# Mutating a minibinder against a bacterial Lcl C-terminal domain

The starting design is a 65-residue minibinder that lays its first helix, its second strand and nearby loops against a bacterial Lcl C-terminal domain-containing protein. All structures and outcomes here are model predictions rather than experimental results.

Target: MPASTRFIVLTNMSSAAVLDRETGLVWEQSPDGVDQYDLPNAHNHCNQLTTGGRLGWRLPTVQELGSLVDPTQSLPALPSGNPFINVQSGDYWSATTSGFSASQAWYVGFDYGYVNYAGEGSHRYAWCVRSGKGVDVQ

Starting binder: EIYEIEFKSDGNVFVKVFNYLQERYEGYEIKSLSMKYLEKLDNGKKEYLVEVKVGNEIKKYIVRA

This is the structural model for those sequences.
């Protein structure tokens, strides 16, 4: 699906959120491009958001975050023509713990499209997501 | 050694590869996975080089989708 039809900037959320029609998920249009978080604070940051006047924001699973990766692109590895703003060509936390320790989580690198894991005390960016349930497209 | 896989289903190729390799190497520690676009084939499919670090070994896949 081309980015122009896949991603819908939600005017009913003050144009601060984007519906991804391929997954039904709603993403921050402009995730924090300045601060990086350790894993507990990444969770807390997303859980506290009221972006677009809505609650229910959270850190994405590794599969949810990976669904934004376009391996044909780089710096960042996002679909060409996407409407996102301030996405860094760096590492983004997921909520998915690694299979070997509850104190480690997967992250996705958007410079070249990769996944790795790190201990919860290291610092990565956070890109918050929520359910698209009850969100009307305008 | 370079393995080959092809996906015919819809969906994000990065996620399909991640999920496939999670299942293929179930019980092993996957440390990292990366994907590099190589070329578009004559039949319209795209070809990618995937490297997955499993334990202390790097496994390489050619993925078509």
């Amino acid at each position: 699906m081309p980015a122009s039809t896949r991603f819908i900037v939600l005017t009913n959320m003050s144009s601060a959120a984007v519906l991804d029609r391929e997954t039904g998920l709603v993403w921050e249009q402009s995730p924090d491009g300045v601060d990086q978080y350790d894993l507990p604070n990444a969770h807390n940051h997303c859980n506290q958001l009221t972006t677009g006047g809505r609650l229910g924001w959270r850190l994405p699973t590794v599969q949810e975050l990976g669904s934004l990766v376009d391996p044909t692109q780089s710096l960042p590895a996002l679909p060409s023509g996407n409407p996102f703003i301030n996405v860094q060509s760096g590492d983004y936390w997921s909520a998915t713990t690694s299979g070997f320790s509850a104190s480690q989580a997967w992250y996705v690198g958007f410079d070249y499209g990769y996944v790795n894991y790190a201990g919860e005390g290291s610092h990565r960016y956070a890109w918050c997501v929520r359910s698209g349930k009850g969100v009307d497209v305008q | 050694e370079i393995y080959e896989i092809e996906f015919k289903s819809d969906g994000n190729v990065f996620v399909k590869v991640f999920n496939y390799l999670q299942e293929r190497y179930e019980g092993y520690e996957i440390k990292s996975l990366s994907m590099k676009y190589l070329e578009k084939l004559d039949n319209g499919k795209k070809e990618y080089l995937v490297e997955v670090k499993v334990g202390n070994e790097i496994k390489k896949y050619i993925v078509r989708a």

The binder's helix sits on the target's helical V62, Q63, G66 and S67, with its phenylalanines reaching toward the target's strands. The binder's second strand pairs with target V115 and continues past target P71 and T72. Each mutant is made from the running best, initially this design, and compared with it. Mutations always refer to the binder.

## V15I/Q22S

In the binder's helix, V15 rests on target Q63, G66 and S67, while Q22 grazes target W106. In silico, V15I/Q22S should sharply lower affinity. I15 keeps the same neighbors, S22 has no lasting contact, and binder N19 loses its hydrogen bond to target Q63. The larger isoleucine may crowd the helices, but either mutation could be responsible.

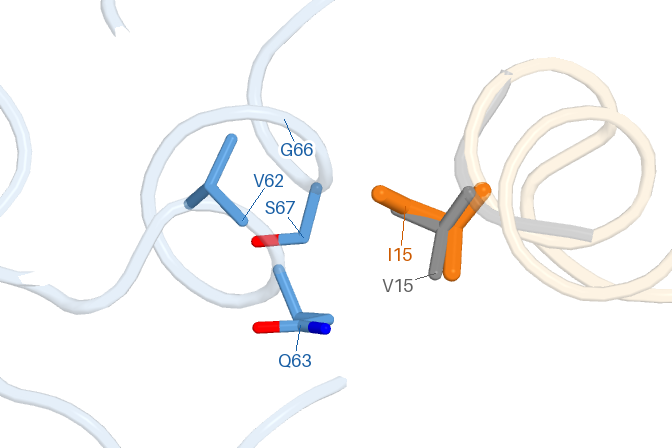
V15I beside target V62, Q63, G66 and S67, with the old side chain gray, the new one orange and target residues blue. Throughout, dashed lines are the polar contacts of just the one model drawn; the text follows the consensus of the predictions, so the two can differ.

## Y28K/L33F

Binder Y28, in a loop, brushes target F100, and L33 makes the backbone hydrogen bond to target V115. Bearing Y28K/L33F, the binder is predicted to bind with about unchanged strength. K28 still brushes F100, while F33 keeps the backbone bond and adds packing on V115. Binder N19 again loses its hydrogen bond, so that loss alone need not be costly.

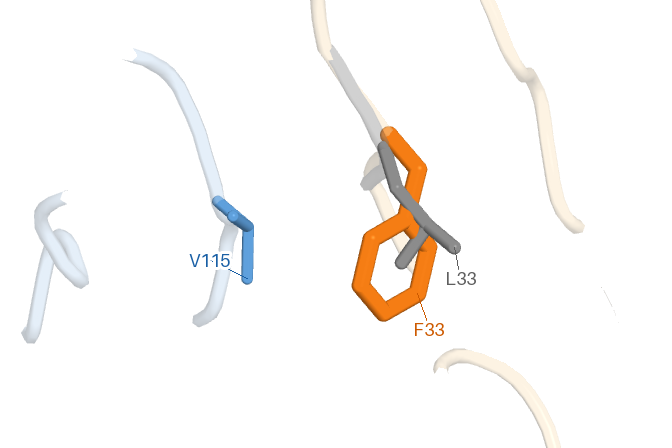
L33F beside target V115.

## F14S/M35I

The binder's helical F14 lies against target G66, V69, G113 and Y114, and M35 on the second strand touches target P71. The F14S/M35I binder is a far weaker predicted hit than the running best. It cannot be placed reliably on the target. Swapping a broad hydrophobic ring for small, polar serine is the likelier cause, though this pair does not isolate it.

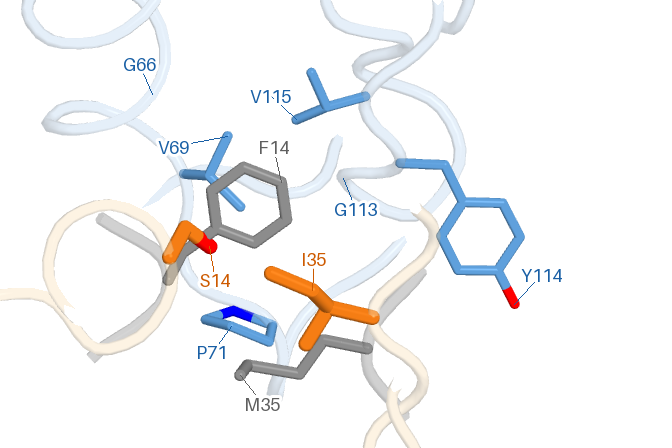
F14S/M35I with target G66, V69, P71, G113, Y114 and V115.

## Y37L

Y37, farther along the binder's second strand, leans on target T72. In silico, Y37L should greatly lower affinity. Leucine still touches T72, so the contacts do not explain the drop. Tyrosine's flat ring or its hydroxyl may supply something leucine cannot.

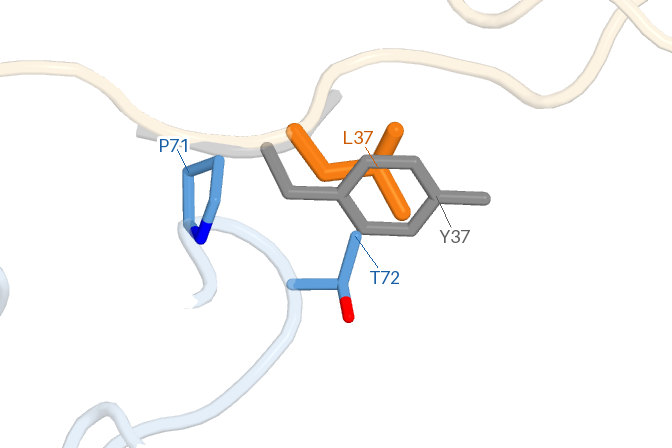
Y37L near target P71 and T72.

## I30M/Y37K

The binder's loop residue I30 sits against target W106, and Y37 against target T72. With I30M/Y37K, the binder is expected to bind much less strongly. M30 only skims target F100, W106 and Y117, K37 stays on T72, and binder S32 trades packing for hydrogen bonds with target N116. Losing the ring at 37 could account for the result, although M30 may contribute.

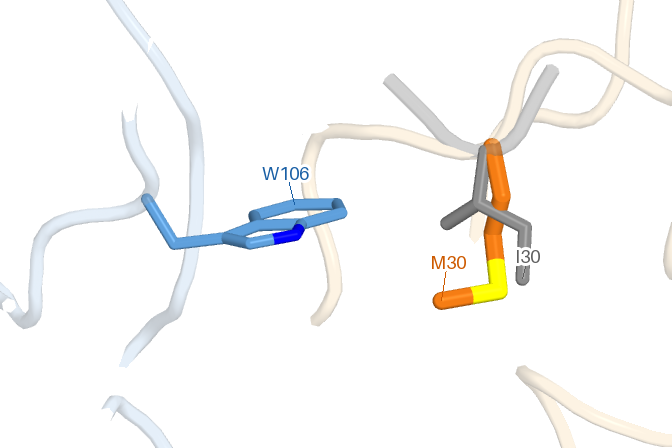
I30M beside target W106.

## Y37W

Here a larger aromatic replaces the binder tyrosine that touches target T72. The Y37W binder is a weaker predicted hit than the running best. W37 keeps that contact, while binder V15 loses touch with target Q63. The penalty is milder than with leucine, suggesting that a ring helps and that tyrosine is the better fit.

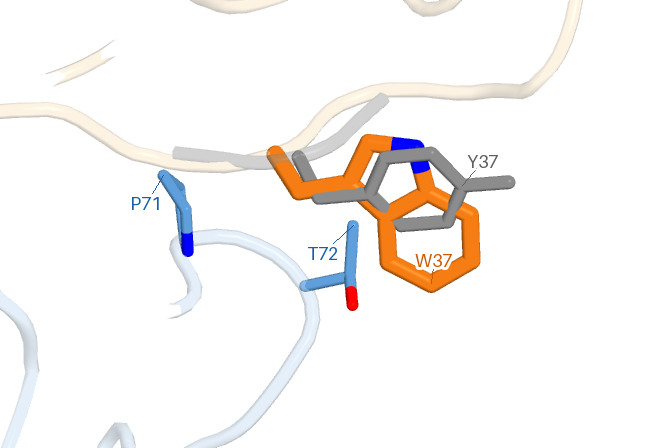
Y37W near target P71 and T72.

## F18L/Y37D

F18 projects from the binder's helix onto target V62, W106 and V115, and Y37 meets target T72. In silico, F18L/Y37D should lower affinity by a wide margin. L18 touches V62 and target Q63 but no longer reaches W106 or V115, while D37 remains on T72. Binder Q22 replaces N19 as the hydrogen-bond partner of Q63. Both lost rings plausibly matter, and their effects cannot be separated.

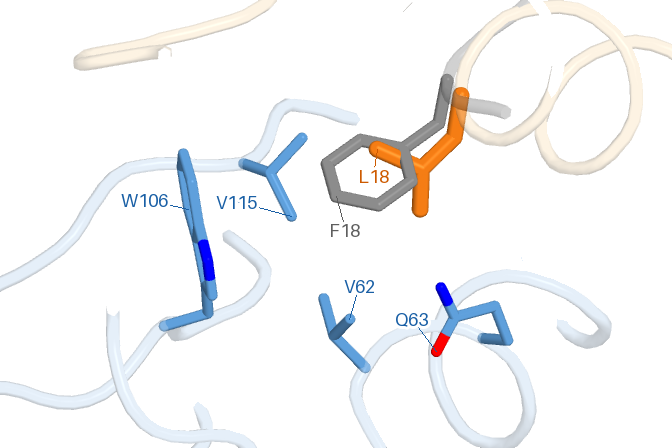
F18L among target V62, Q63, W106 and V115.

## F18Y/Q22S

Binder F18 covers the hydrophobic patch of target V62, W106 and V115, whose tryptophan Q22 just reaches. Carrying F18Y/Q22S, the binder is predicted to bind far less strongly. No dependable bound arrangement emerges. Burying a hydroxyl without a partner could be costly, but Q22S also appeared in the first mutant and may share the blame.

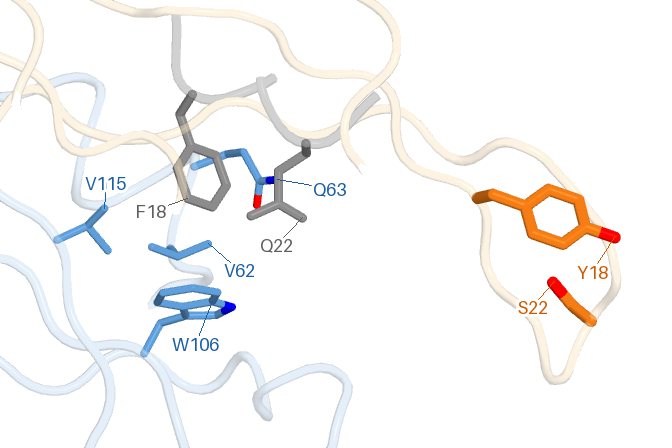
F18Y/Q22S laid onto the earlier design's pose, with target V62, Q63, W106 and V115.

## Y28L

Binder Y28 makes only glancing contact with target F100. The Y28L binder is modelled as a weaker hit than the running best. L28 touches F100 just as lightly, and binder S32 stops packing against target N116. The loop may shift, but since lysine was tolerated here alongside L33F, a need for an aromatic ring is not established.

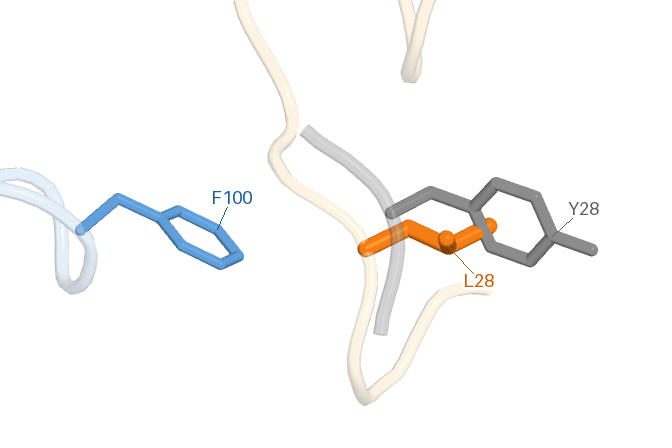
Y28L beside target F100.

## F18H/M35Q

Binder F18 contacts target V62, W106 and V115, and M35 contacts target P71. In silico, F18H/M35Q should steeply reduce affinity. The mutant's position on the target is uncertain. Both mutations bring polar groups to hydrophobic surfaces, where shedding water probably earns little in return.

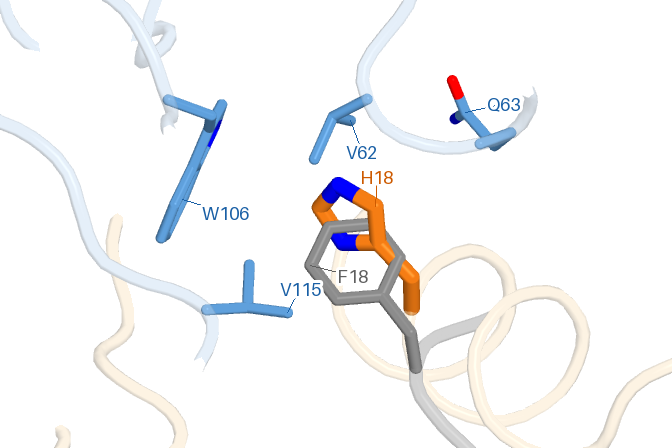
F18H among target V62, Q63, W106 and V115.

## V15L/S34W

Binder V15 lies on target Q63, G66 and S67, while S34 on the second strand skims target G113 and Y114. Bearing V15L/S34W, the binder is expected to bind less strongly. W34 packs against Y114, but L15 loses G66 and binder N19 loses its bond to Q63. As with isoleucine, extra bulk at 15 may disturb the helix's seating, though the tryptophan could also be responsible.

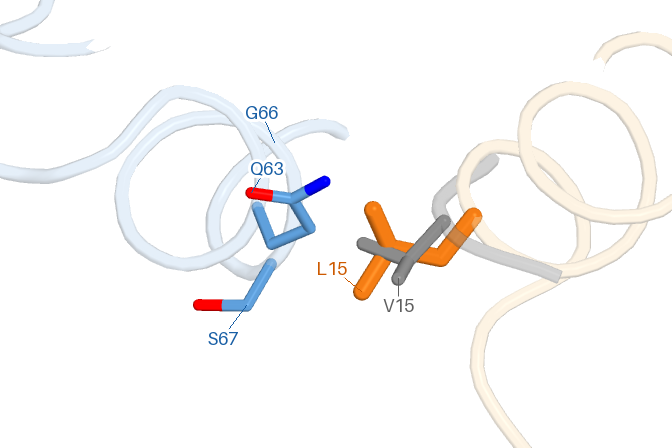
V15L beside target Q63, G66 and S67.

## E29D/M35I

The binder's loop residue E29 touches target F100 and hydrogen-bonds to target Y117, and M35 rests on target P71. The E29D/M35I binder is a stronger predicted hit and becomes the running best. D29 keeps the hydrogen bond and packs on Y117 instead of F100. I35 retains P71 and adds packing and a backbone hydrogen bond with target G113, while binder F18 gains target Q63.

Beta-branched isoleucine favors strands and may extend the pairing between the proteins, although D29 could share the credit. The result also points to F14S as the trouble in F14S/M35I.

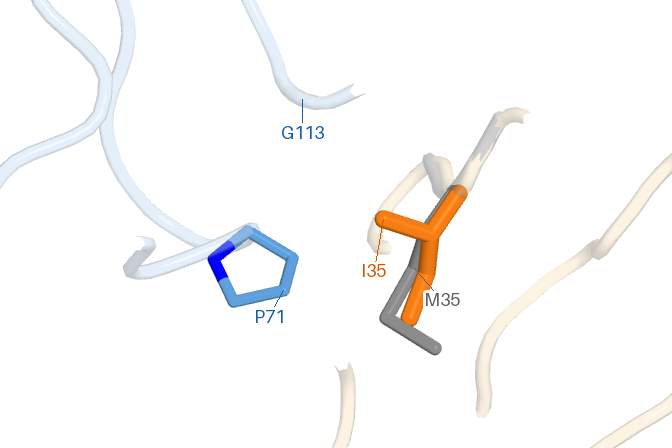
M35I beside target P71 and G113.

## N19L/I35Q

The binder's helical N19 hydrogen-bonds to target Q63, and I35 contacts target P71 and G113. In silico, N19L/I35Q should greatly lower affinity. No trustworthy placement is found. Leucine cannot make the side-chain hydrogen bond, and glutamine probably suits the proline surface poorly. Both mutants with Q35 lose a clear pose, but neither tests it alone.

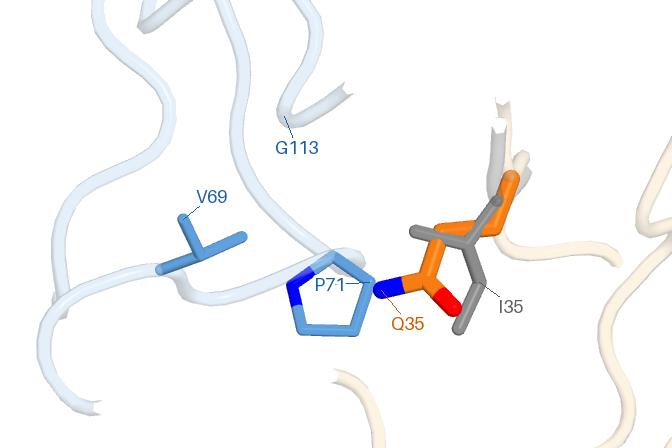
I35Q near target V69, P71 and G113.

## G11R/K31R

In the binder's loops, G11 has no persistent target contact and K31 lies against target Y117. With G11R/K31R, the binder is predicted to bind more strongly, and both mutations are carried forward. R11 packs against target E22, forming a salt bridge and a hydrogen bond to its backbone. R31 keeps Y117 and adds a hydrogen bond to target N116.

Arginine's reach and multiple donors plausibly help at both sites. The gain comes even though binder N12 loses its hydrogen bonds to the backbone of target S67 and V69, and binder F18 loses target Q63.

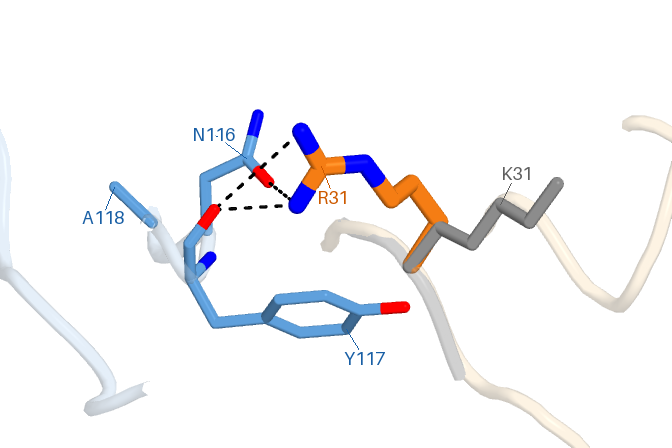
K31R beside target N116, Y117 and A118.

## K36R

K36, on the binder's second strand, rests against target Y112. The K36R binder is a comparable predicted hit, so lysine stays. Arginine touches the same ring and finds no new partner, suggesting that either long, positive side chain serves.

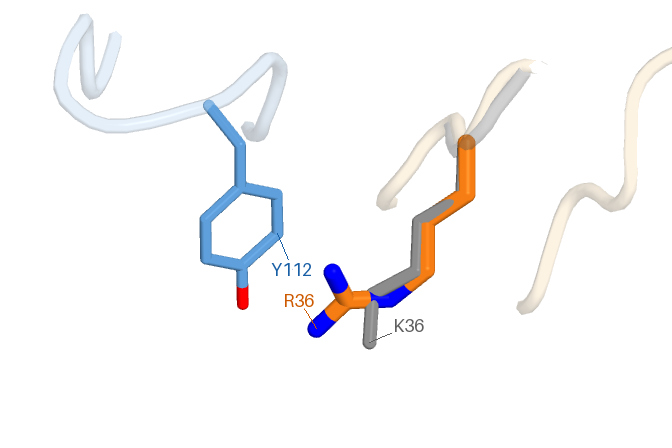
K36R beside target Y112.

## V15P

In the running best, binder V15 touches target Q63 and G66. In silico, V15P should lower affinity. P15 keeps both and adds target S67, while binder N12 loses its packing on S67. Proline lacks a backbone NH and restricts backbone geometry, so it may distort the helix despite being compact.

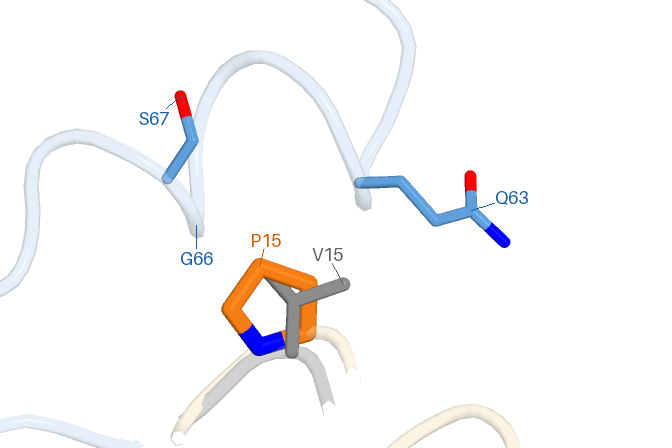
V15P beside target Q63, G66 and S67.

## I30V

Binder I30 now only brushes target W106 and Y117. Bearing I30V, the binder is predicted to bind more strongly and becomes the running best. V30 grazes W106 alone, so its contacts offer no explanation. A smaller side chain may let the surrounding loop settle closer.

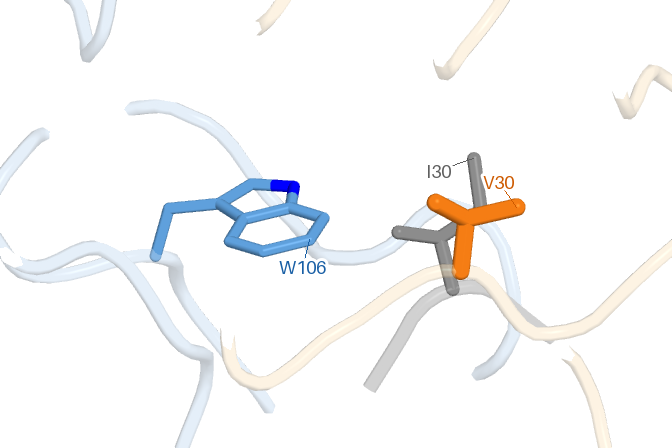
I30V beside target W106.

## The final design

The best design overall carries G11R/E29D/I30V/K31R/M35I and is predicted to bind far better than the start, with a confidently modelled interface.

Final binder: EIYEIEFKSDRNVFVKVFNYLQERYEGYDVRSLSIKYLEKLDNGKKEYLVEVKVGNEIKKYIVRA

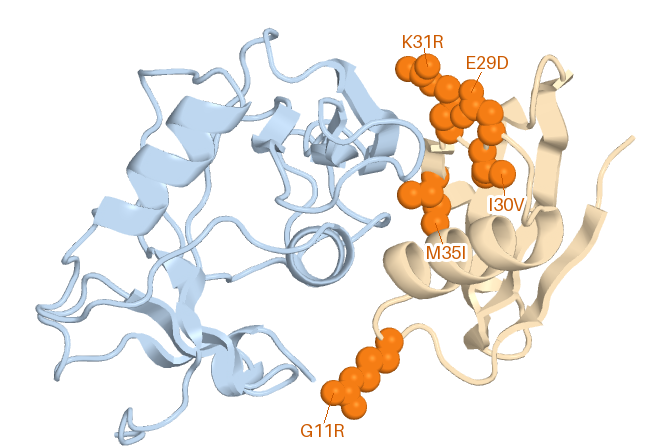
The final complex, with the target pale blue, the binder pale orange and side chains that differ from the start as orange spheres.

## What this target wants

The predictions favor keeping phenylalanine at binder positions 14 and 18, the first over target G66, V69, G113 and Y114, the second over target V62, W106 and V115. Between them, binder V15 appears to suit the close approach to target G66. Along the strand, they favor backbone pairing from binder 33 and 35 to target V115 and G113, isoleucine at 35 against target P71, and tyrosine at 37 against target T72.

In the binder's loops, the favored side chains are arginine at 11 facing target E22, aspartate at 29 facing target Y117, compact valine at 30, and arginine at 31 facing target N116 and Y117.

The predictions argue against smaller or more polar residues at binder 14 and 18, added bulk or proline at 15, leucine at 28, glutamine at 35, and replacing Y37. The evidence is most direct for P15, L28 and position 37, which were tested alone, while the other cautions rest on paired mutations.